Researcher: The target is a DUF2187 domain-containing protein from Exiguobacterium, possibly a single domain of it.

Target sequence: MGVSEEFLVGDIVKSTREGWVAEVTAVLTNTVIGDVSIMEEFQQLGLEFEKQVLLKSELELIERAS

Starting antibody Fv, numbered sequentially along each chain: VH: QVQLQESGPGLVKPSETLSLTCTVSGGPIRSGKYNWGWIRQPPGKGLEWIGSINRSGSTNYNPSLKSRVTISVDTSKNQFSLKMNSMTAADTAVYYCARLQRLFSYDSTSSPSTYIDYWGQGTLVTVSS VL: QSALTQPPSVSGAPGQRVAISCTGSSANIGAGNPVHWYQQLPRTAPKLLIYGNDKRPSGVPDRFSGSQSGTSASLVITGLQPEDEADYFCQSTDSSTGAVVFGTGTKVTVL

Computed backbone of the complex, before any changes:
């Protein structure tokens, strides 16, 4: 994948494991916190979809934070 | 609670440039969830999309207006703006700013579709000689 | 990339059912792009009524429902109320440009 640098807060990423698309809201050592409520399938399903723990090793960068 | 507020002159002379600003409160404009748009409505008529801008400054304009429209974003002020050149009487309308919710799905890595989840209250712009 | 076509007006008595059609093409609704609906009460800004073809945001009564089939969509109002008298606009996306495409608008009159 084209990720040669660390993920940043605000990046849009795709999880290869779940197939989810998320906005990164926090970056930890091996994981990020991702807001998956951006997905049509998760719209209006509650706050738990705004804070998903995602492994960095399973992420593809879709859109770099501005 | 997110709120959008248009500001700018209500009267523009023919051939002059309209300049409007939308101030976003209650949430950051730099979020990747949203694009930011301008829509207008001539009195008694329907809605016309003018264009939109994402947090990075990439724009998407209505092709019929593209030659005279510029939309810009200032993430540090939490604002986005519309400039429209060469105004005529046909441009008299209520102008709305809008937050566009981006839609993503399992089989899409881009967001070709959006809907407007918040509208500004609108500002009437009259083009009069 | 023409506008989505809606009837100019529909009317019904209180308690009745009305339906508003929204006709697009293979370039927008027929390409699988969702349809959204906005209600515009007199002298106010539009507000979101239905998104994603058939989903109601919080606060929208269940007498409003949306559907999509082929190149068209429909908004149905059951149990018509006087406060439903408004203009209604559908909206989708043009697949080739990503542009927002609005419907022509429908005035609902409550008799």
């Amino acid at each position: 994948m084209g990720v040669s640098e660390e993920f940043l807060v605000g990046d849009i990423v795709k999880s290869t494991r779940e197939g989810w698309v998320a906005e990164v809201t926090a970056v930890l050592t091996n994981t990020v916190i991702g807001d998956v409520s951006i997905m049509e399938e998760f719209q209006q399903l509650g706050l738990e979809f705004e804070k998903q723990v995602l492994l960095k090793s399973e992420l593809e960068l879709i859109e770099r934070a501005s | 609670q997110v709120q959008l507020q248009e500001s700018g002159p209500g009267l523009v002379k023919p051939s002059e440039t309209l300049s409007l600003t939308c101030t976003v409160s209650g949430g950051p404009i730099r979020s990747g969830k949203y694009n930011w748009g301008w829509i207008r409505q001539p009195p008694g008529k329907g809605l016309e999309w003018i264009g939109s801008i994402n947090r990075s400054g990439s724009t998407n304009y209505n092709p019929s207006l593209k030659s005279r429209v510029t939309i810009s974003v200032d993430t540090s002020k939490n604002q986005f703006s519309l400039k429209m050149n060469s105004m005529t009487a046909a441009d008299t309308a209520v102008y709305y700013c809008a937050r566009l919710q981006r839609l993503f799905s399992y089989d899409s890595t881009s967001s070709p579709s959006t809907y407007i989840d918040y509208w500004g209250q609108g500002t009437l712009v009259t083009v009069s000689s | 990339q023409s506008a989505l076509t809606q009837p100019p007006s529909v009317s019904g008595a209180p308690g009745q059912r009305v339906a508003i059609s929204c006709t697009g093409s293979s370039a927008n609704i027929g390409a699988g792009n969702p349809v959204h609906w906005y209600q515009q009460l007199p002298r106010t800004a539009p507000k979101l009524l239905i998104y994603g073809n058939d989903k109601r945001p919080s606060g929208v009564p269940d007498r409003f429902s949306g559907s999509q089939s082929g190149t068209s969509a429909s908004l149905v109002i059951t149990g018509l109320q006087p406060e439903d008298e408004a203009d209604y606009f559908c909206q989708s996306t043009d697949s080739s440009t990503g542009a927002v495409v609005f419907g022509t608008g429908t005035k609902v009159t409550v008799l």

Modeller: All the structures and effects discussed here come from computation, and none has been measured experimentally.

Researcher: What happens with VH K33F/Y115L plus VL T93W?

Modeller: Predicted binding is essentially unchanged, so the starting design stays. In CDR-H1, Lys33 forms a salt bridge with target Asp35 and rests against Ile38. Phenylalanine gives up the charge but lies across target Glu23, Asp35, Ser37 and Ile38. VH Leu115 loses the tyrosine's hydrogen bond to target Gln43, and VL position 93 has no lasting contact with either side chain. The broader packing may offset the lost polar bonds.

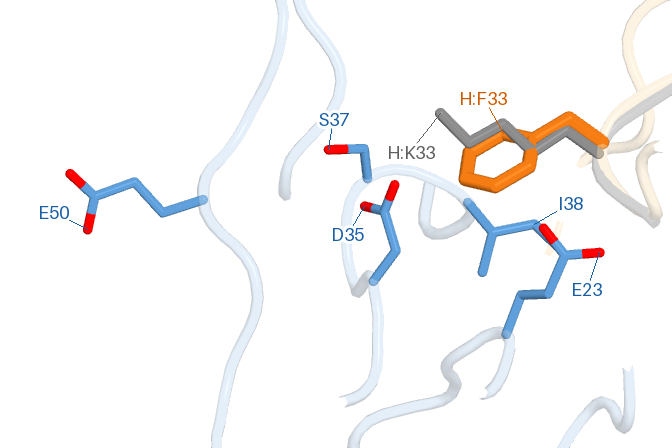
VH K33F, with the old side chain in gray, the new one in orange and target residues, including Glu23, Asp35, Ser37 and Ile38, in blue. Only one of the repeated predictions is pictured each time, with dashes for its possible hydrogen bonds; the description keeps to bonds found in a majority of the models.

Researcher: And VH R30N/R55N/F104K?

Modeller: This mutant is a much poorer predicted binder and is dropped. It cannot be placed reliably on the target, so only the old contacts offer clues. VH Arg30 just grazes target Glu23, but Arg55 in CDR-H2 forms salt bridges with target Glu23 and Glu63 and a hydrogen bond to the Gly10 backbone. Phe104 in CDR-H3 sits against target Ile12, Val21 and Ile38. A lysine on that hydrophobic patch is probably costly, though the mutations cannot be judged separately.

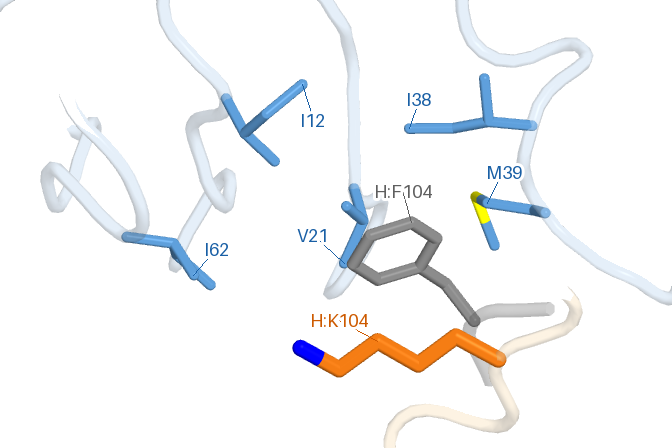
VH F104K, with target Ile12, Val21, Ile38, Met39 and Ile62.

Researcher: How does VH F104Y/S108V with VL Y51S fare?

Modeller: It is expected to hurt, and we keep the starting design. The new binding arrangement is too uncertain to read. Tyrosine would bring a hydroxyl to the nonpolar patch under VH Phe104, while serine removes the VL framework tyrosine that hydrogen-bonds to target Gln44. VH Ser108 only brushes target Val21 to begin with. Any of these changes could contribute.

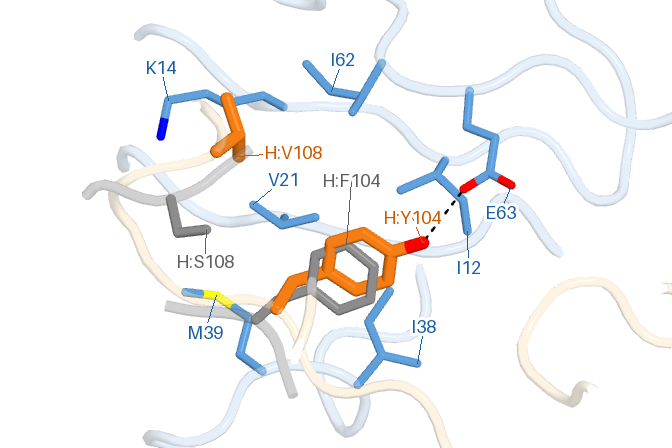
VH F104Y/S108V, with target residues including Ile12, Lys14, Val21 and Ile38.

Researcher: What about VL K55R?

Modeller: It makes no real difference to predicted binding and is not kept. This CDR-L2 lysine makes only glancing contact with target Glu40, and arginine is similarly marginal against Glu40 and Gln44. VL Tyr51 picks up contact with target Gln43, but swapping one positive side chain for another at the rim seems to matter little.

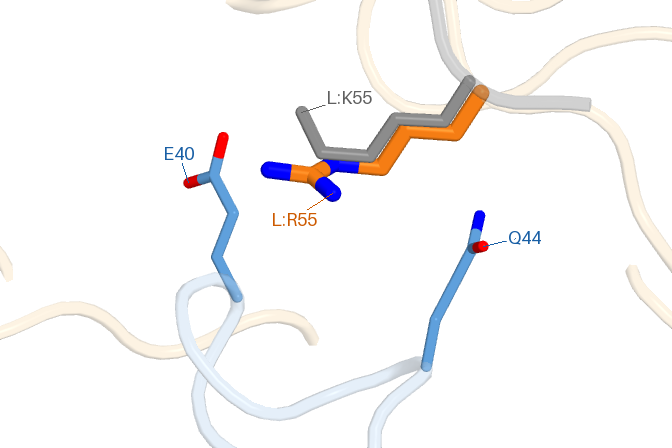
VL K55R, with target Glu40 and Gln44.

Researcher: What does VH Y106D do?

Modeller: Predicted binding is weaker, so Tyr106 stays. This CDR-H3 ring lies against target Gly19, Trp20, Met39 and Glu41 and hydrogen-bonds to Trp20. The aspartate mutant has no dependable modelled position, but a short acid could hardly cover the same surface, and target Glu41 would probably repel it.

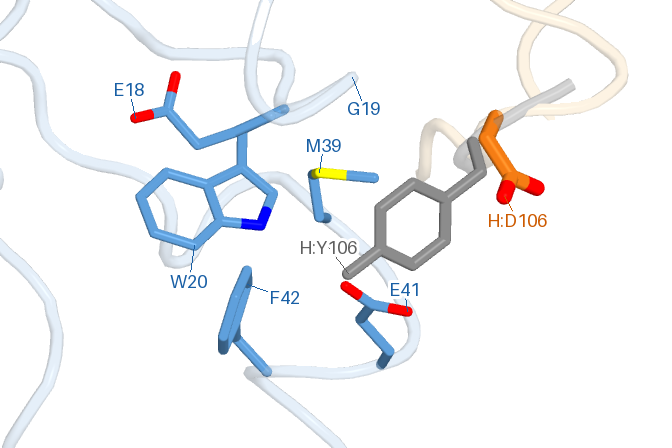
VH Y106D, with target residues including Gly19, Trp20, Met39 and Glu41.

Researcher: And VH F104W?

Modeller: That is a better predicted binder, and it becomes the best design so far. Tryptophan keeps the contacts with target Ile12, Val21 and Ile38. The backbone hydrogen bond to target Glu40 remains, joined by another to the Ile38 backbone. The larger ring plausibly fills the hydrophobic patch better and seats the loop more closely. Nearby, VH Leu103 reaches target Gln43 and VH Thr109 reaches Val21, while VL Tyr51 takes over from VH Tyr115 in hydrogen-bonding to Gln43.

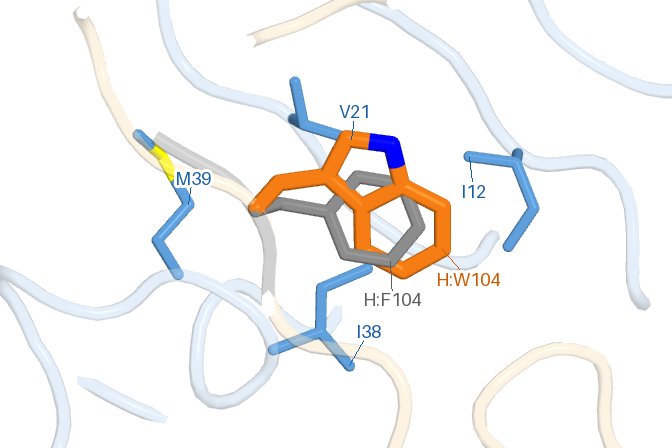
VH F104W, with target Ile12, Val21, Ile38 and Met39.

Researcher: Building on that, what comes of VH S31D/K33G/S105Y?

Modeller: Predicted binding is far weaker, with no trustworthy arrangement of the complex, and the mutant is set aside. VH Ser31 hydrogen-bonds to target Glu23, so aspartate would put like charges together. Glycine removes the side chain of VH Lys33, which meets target Asp35 and Ile38. VH Ser105 skims target Met39, Glu40 and Glu41, where tyrosine might not fit. Making CDR-H1 more negative beside an acidic surface is a likely problem, though it is not isolated here.

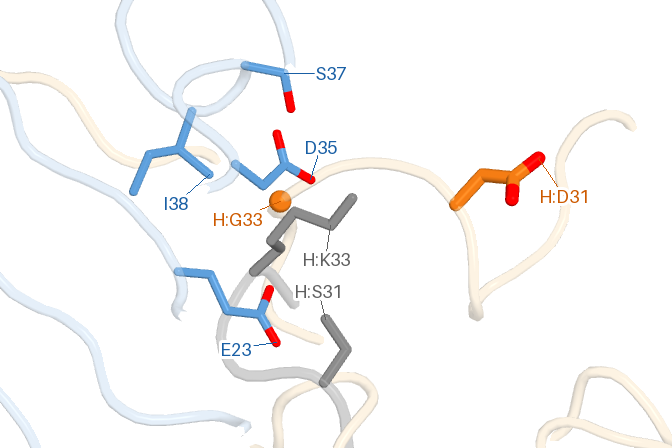
VH S31D/K33G, with target Glu23, Asp35, Ser37 and Ile38.

Researcher: What is the effect of VH Y115R?

Modeller: It is expected to help a great deal, and it joins F104W in the best design so far. By now this CDR-H3 tyrosine hardly reaches target Gln43. Arginine hydrogen-bonds to that glutamine and forms a salt bridge with target Glu40. Around it, VH Gln101 hydrogen-bonds to Gln43, VH Ser113 does so to Glu40, and VH Ser105 settles against Glu40. VL Tyr51 loses its bond to Gln43 and VL Lys55 its salt bridge to Glu40. A long, positive hydrogen-bond donor appears well matched to this pair of target residues.

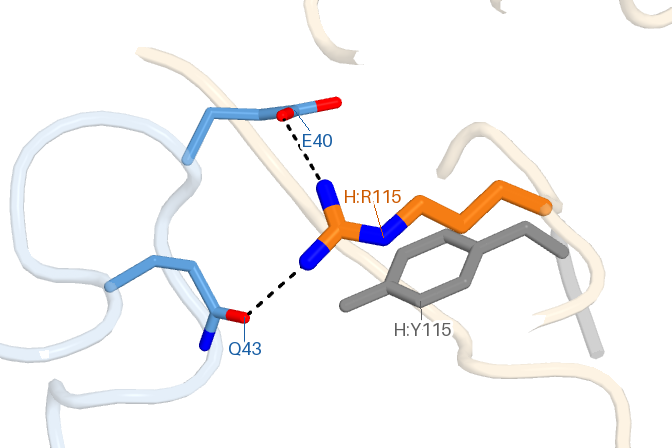
VH Y115R, with target Glu40 and Gln43.

Researcher: How about VH N35D/Y106F/S110Y?

Modeller: Predicted binding stays about level, and none of these is adopted here. VH Phe106 loses the hydrogen bond to target Trp20, but keeps the ring contacts and a backbone bond to target Glu41, and also reaches Phe42. VH Ser110 has no persistent contact, whereas tyrosine hydrogen-bonds to target Glu60 and leans on Glu60 and Ile62. VH position 35 stays out of contact. Gains and losses may cancel, but set beside Y106D, this suggests that the ring at 106 matters more than its hydroxyl.

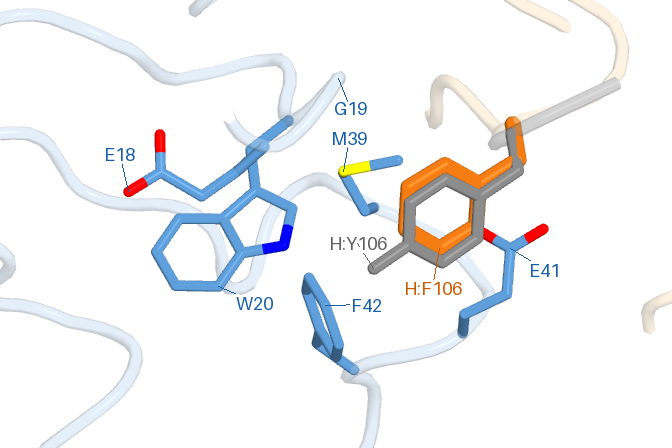
VH Y106F, with target residues including Gly19, Trp20, Met39, Glu41 and Phe42.

Researcher: And VH L103N?

Modeller: The mutant is a poorer predicted binder, so leucine remains. In CDR-H3, Leu103 nestles against target Ile38, Glu40 and Gln43. Asparagine still touches Glu40 and adds a hydrogen bond to the Ile38 backbone, but loses the packing with Ile38 and Gln43. That bond apparently does not repay the lost nonpolar contact and the cost of taking an amide out of water.

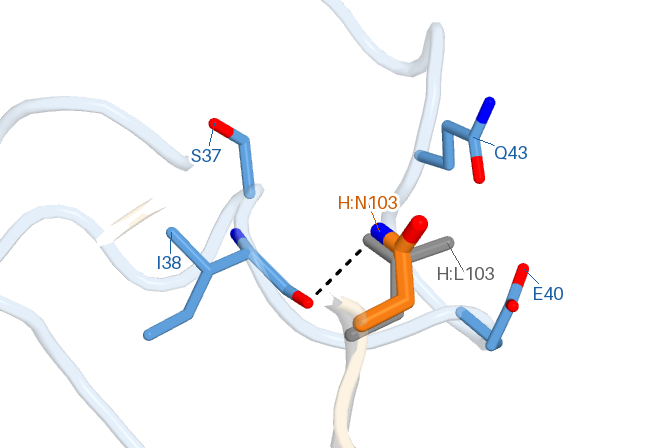
VH L103N, with target Ser37, Ile38, Glu40 and Gln43.

Researcher: What does VH S110Y/S113H with VL Y51K give?

Modeller: There is little change in predicted binding, and the best design so far stands. VH Tyr110 again engages target Glu60 and Ile62. However, VH His113 loses the serine's hydrogen bond to target Glu40, and VH Ser105 slips off that residue too. VL Lys51 only grazes target Gln43, where tyrosine rested against it. The added contact may be balanced by these losses.

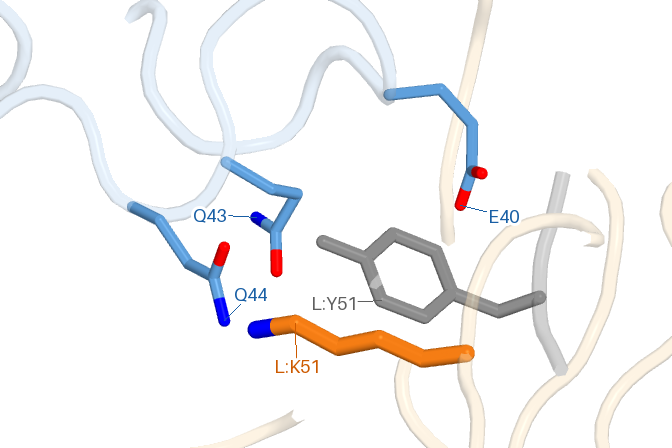
VL Y51K, with target Glu40, Gln43 and Gln44.

Researcher: And VH G32R/R102M/R115F?

Modeller: That is expected to hurt badly, and it is discarded. No reliable complex emerges, but the mutations remove the CDR-H3 salt bridges from Arg102 to target Glu63 and from Arg115 to target Glu40, along with the latter's hydrogen bond to Gln43. Arginine in place of VH Gly32, close to target Glu23, could also crowd or distort CDR-H1. Losing Arg115 probably contributes, given its effect alone, but the other shares are unknown.

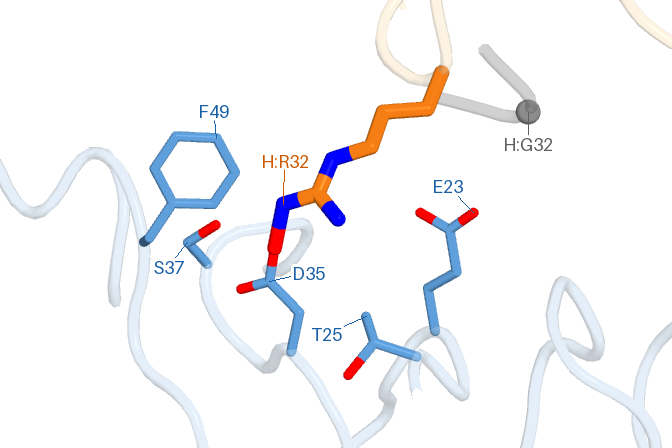
VH G32R, with target residues including Glu23, Thr25, Asp35 and Ser37.

Researcher: What happens with VH T109S/S110Y plus VL Y51K?

Modeller: Predicted binding is stronger, and all three mutations enter the best design so far. VH Ser109 keeps the threonine's hydrogen bond and contact with target Lys14 but lets go of Val21. VH Tyr110 adds its interactions with target Glu60 and Ile62. VL Lys51 now hydrogen-bonds to the target Gln43 backbone, and VL Lys55 meets Gln44, although VH Gln101 loses its bond to Gln43 and VH Leu103 its contact with Ile38. The earlier mutant with S110Y and Y51K made no headway, so keeping VH Ser113, shrinking VH Thr109, or both may make the difference.

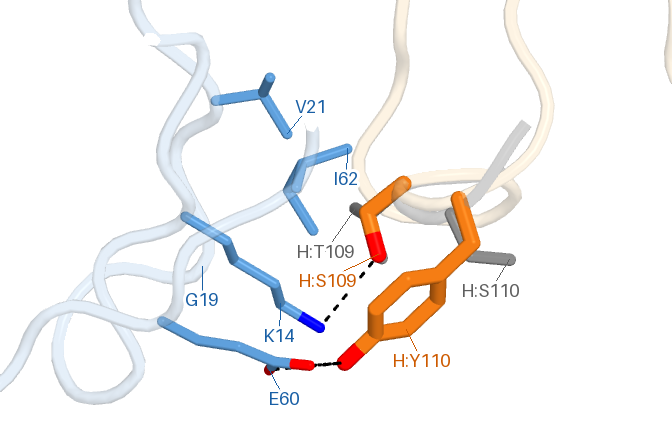
VH T109S/S110Y, with target residues including Lys14, Val21, Glu60 and Ile62.

Researcher: What about VH R55H?

Modeller: It makes a poorer predicted binder and is not kept. Arginine reaches target Glu23, Glu63, Ala65 and the Gly10 backbone, whereas the shorter, mostly neutral histidine holds none of them. Other contacts shift: VH Gln101, Leu103 and Arg115 gain interactions with target Gln43, Ile38 and Glu40 respectively, while VH Ser113 and VL Pro34 lose theirs with Glu40. The arginine's contacts seem to be lost without enough in return.

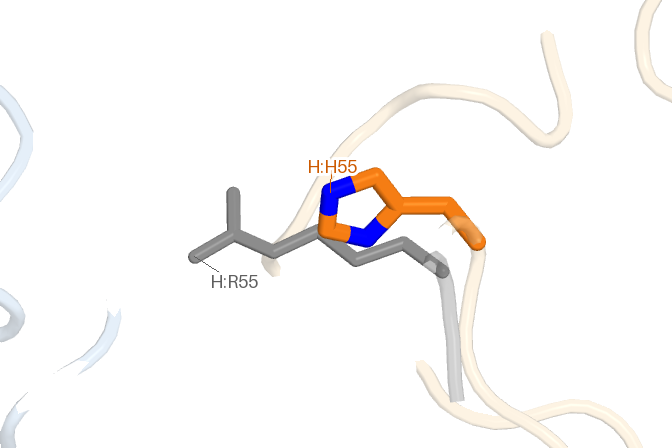
VH R55H, with the old binder laid onto the new pose and no target residue close enough to be drawn.

Researcher: And VH R55K with VL P34L/K51R?

Modeller: This combination is expected to help, and it is kept. VH Lys55 also loses all the arginine's steady contacts, and VH Gly32, Lys33 and Ser105 lose interactions with target Glu23, Ile38 and Glu40 respectively. But VL Arg51 trades the bond to the target Gln43 backbone for a close hold on Glu40, combining a salt bridge, a backbone hydrogen bond and packing. Leu34 in CDR-L1 touches Glu40, as proline did. VH Arg115 gains a salt bridge to Glu40, VH Leu103 regains target Ile38, and VL Lys55 meets target Glu41. The gains around Glu40 plausibly outweigh the losses, though no single mutation can be credited.

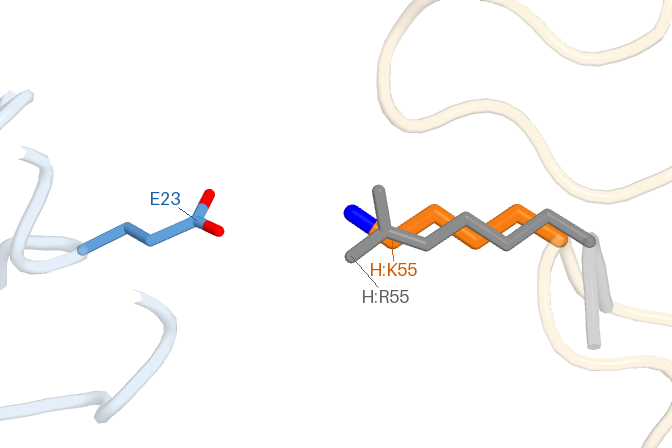
VH R55K, with the old binder laid onto the new pose and target Glu23 drawn.

Researcher: Which design is best overall?

Modeller: That last mutant, carrying VH R55K/F104W/T109S/S110Y/Y115R and VL P34L/Y51R. Its predicted binding is far stronger than that of the starting design, and its interface is modelled with confidence.

Final sequence: VH: QVQLQESGPGLVKPSETLSLTCTVSGGPIRSGKYNWGWIRQPPGKGLEWIGSINKSGSTNYNPSLKSRVTISVDTSKNQFSLKMNSMTAADTAVYYCARLQRLWSYDSSYSPSTRIDYWGQGTLVTVSS VL: QSALTQPPSVSGAPGQRVAISCTGSSANIGAGNLVHWYQQLPRTAPKLLIRGNDKRPSGVPDRFSGSQSGTSASLVITGLQPEDEADYFCQSTDSSTGAVVFGTGTKVTVL

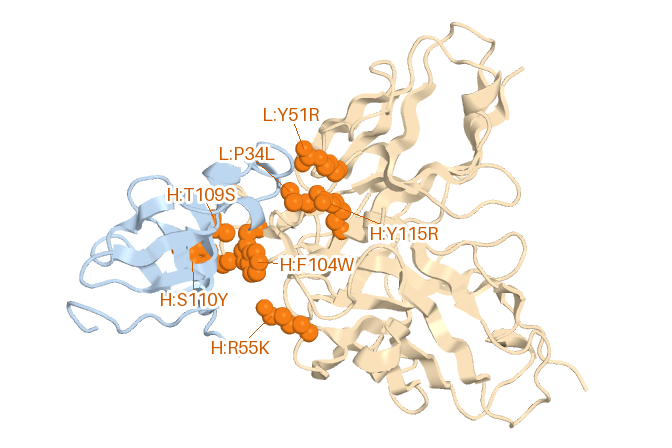
The whole final complex, with the target in pale blue, the binder in pale orange and side chains that differ from the start as orange spheres.

Researcher: So what does this target want from a binder?

Modeller: The predictions favor an interface carried mainly by CDR-H3, with a nonpolar core and positive charges around it. The core is tryptophan at VH 104 on target Ile12, Val21 and Ile38, leucine at VH 103 against Ile38 and Gln43, and an aromatic ring at VH 106 beside Trp20 and Met39.

For target Glu40 and Gln43, they favor arginine at VH 115, the clearest single gain. In the best design, VL Arg51 also pairs with Glu40, VH Arg102 pairs with target Glu63, VH Ser109 bonds to target Lys14, and VH Tyr110 covers target Glu60 and Ile62, though none of these has been changed on its own.

They disfavor a small polar residue at VH 103, an acid at VH 106, and giving up the contacts of VH Arg55 without gains elsewhere. Less certainly, since the evidence comes from combined mutations, they argue against lysine or tyrosine at VH 104, a more negative CDR-H1, and stripping the arginines from CDR-H3.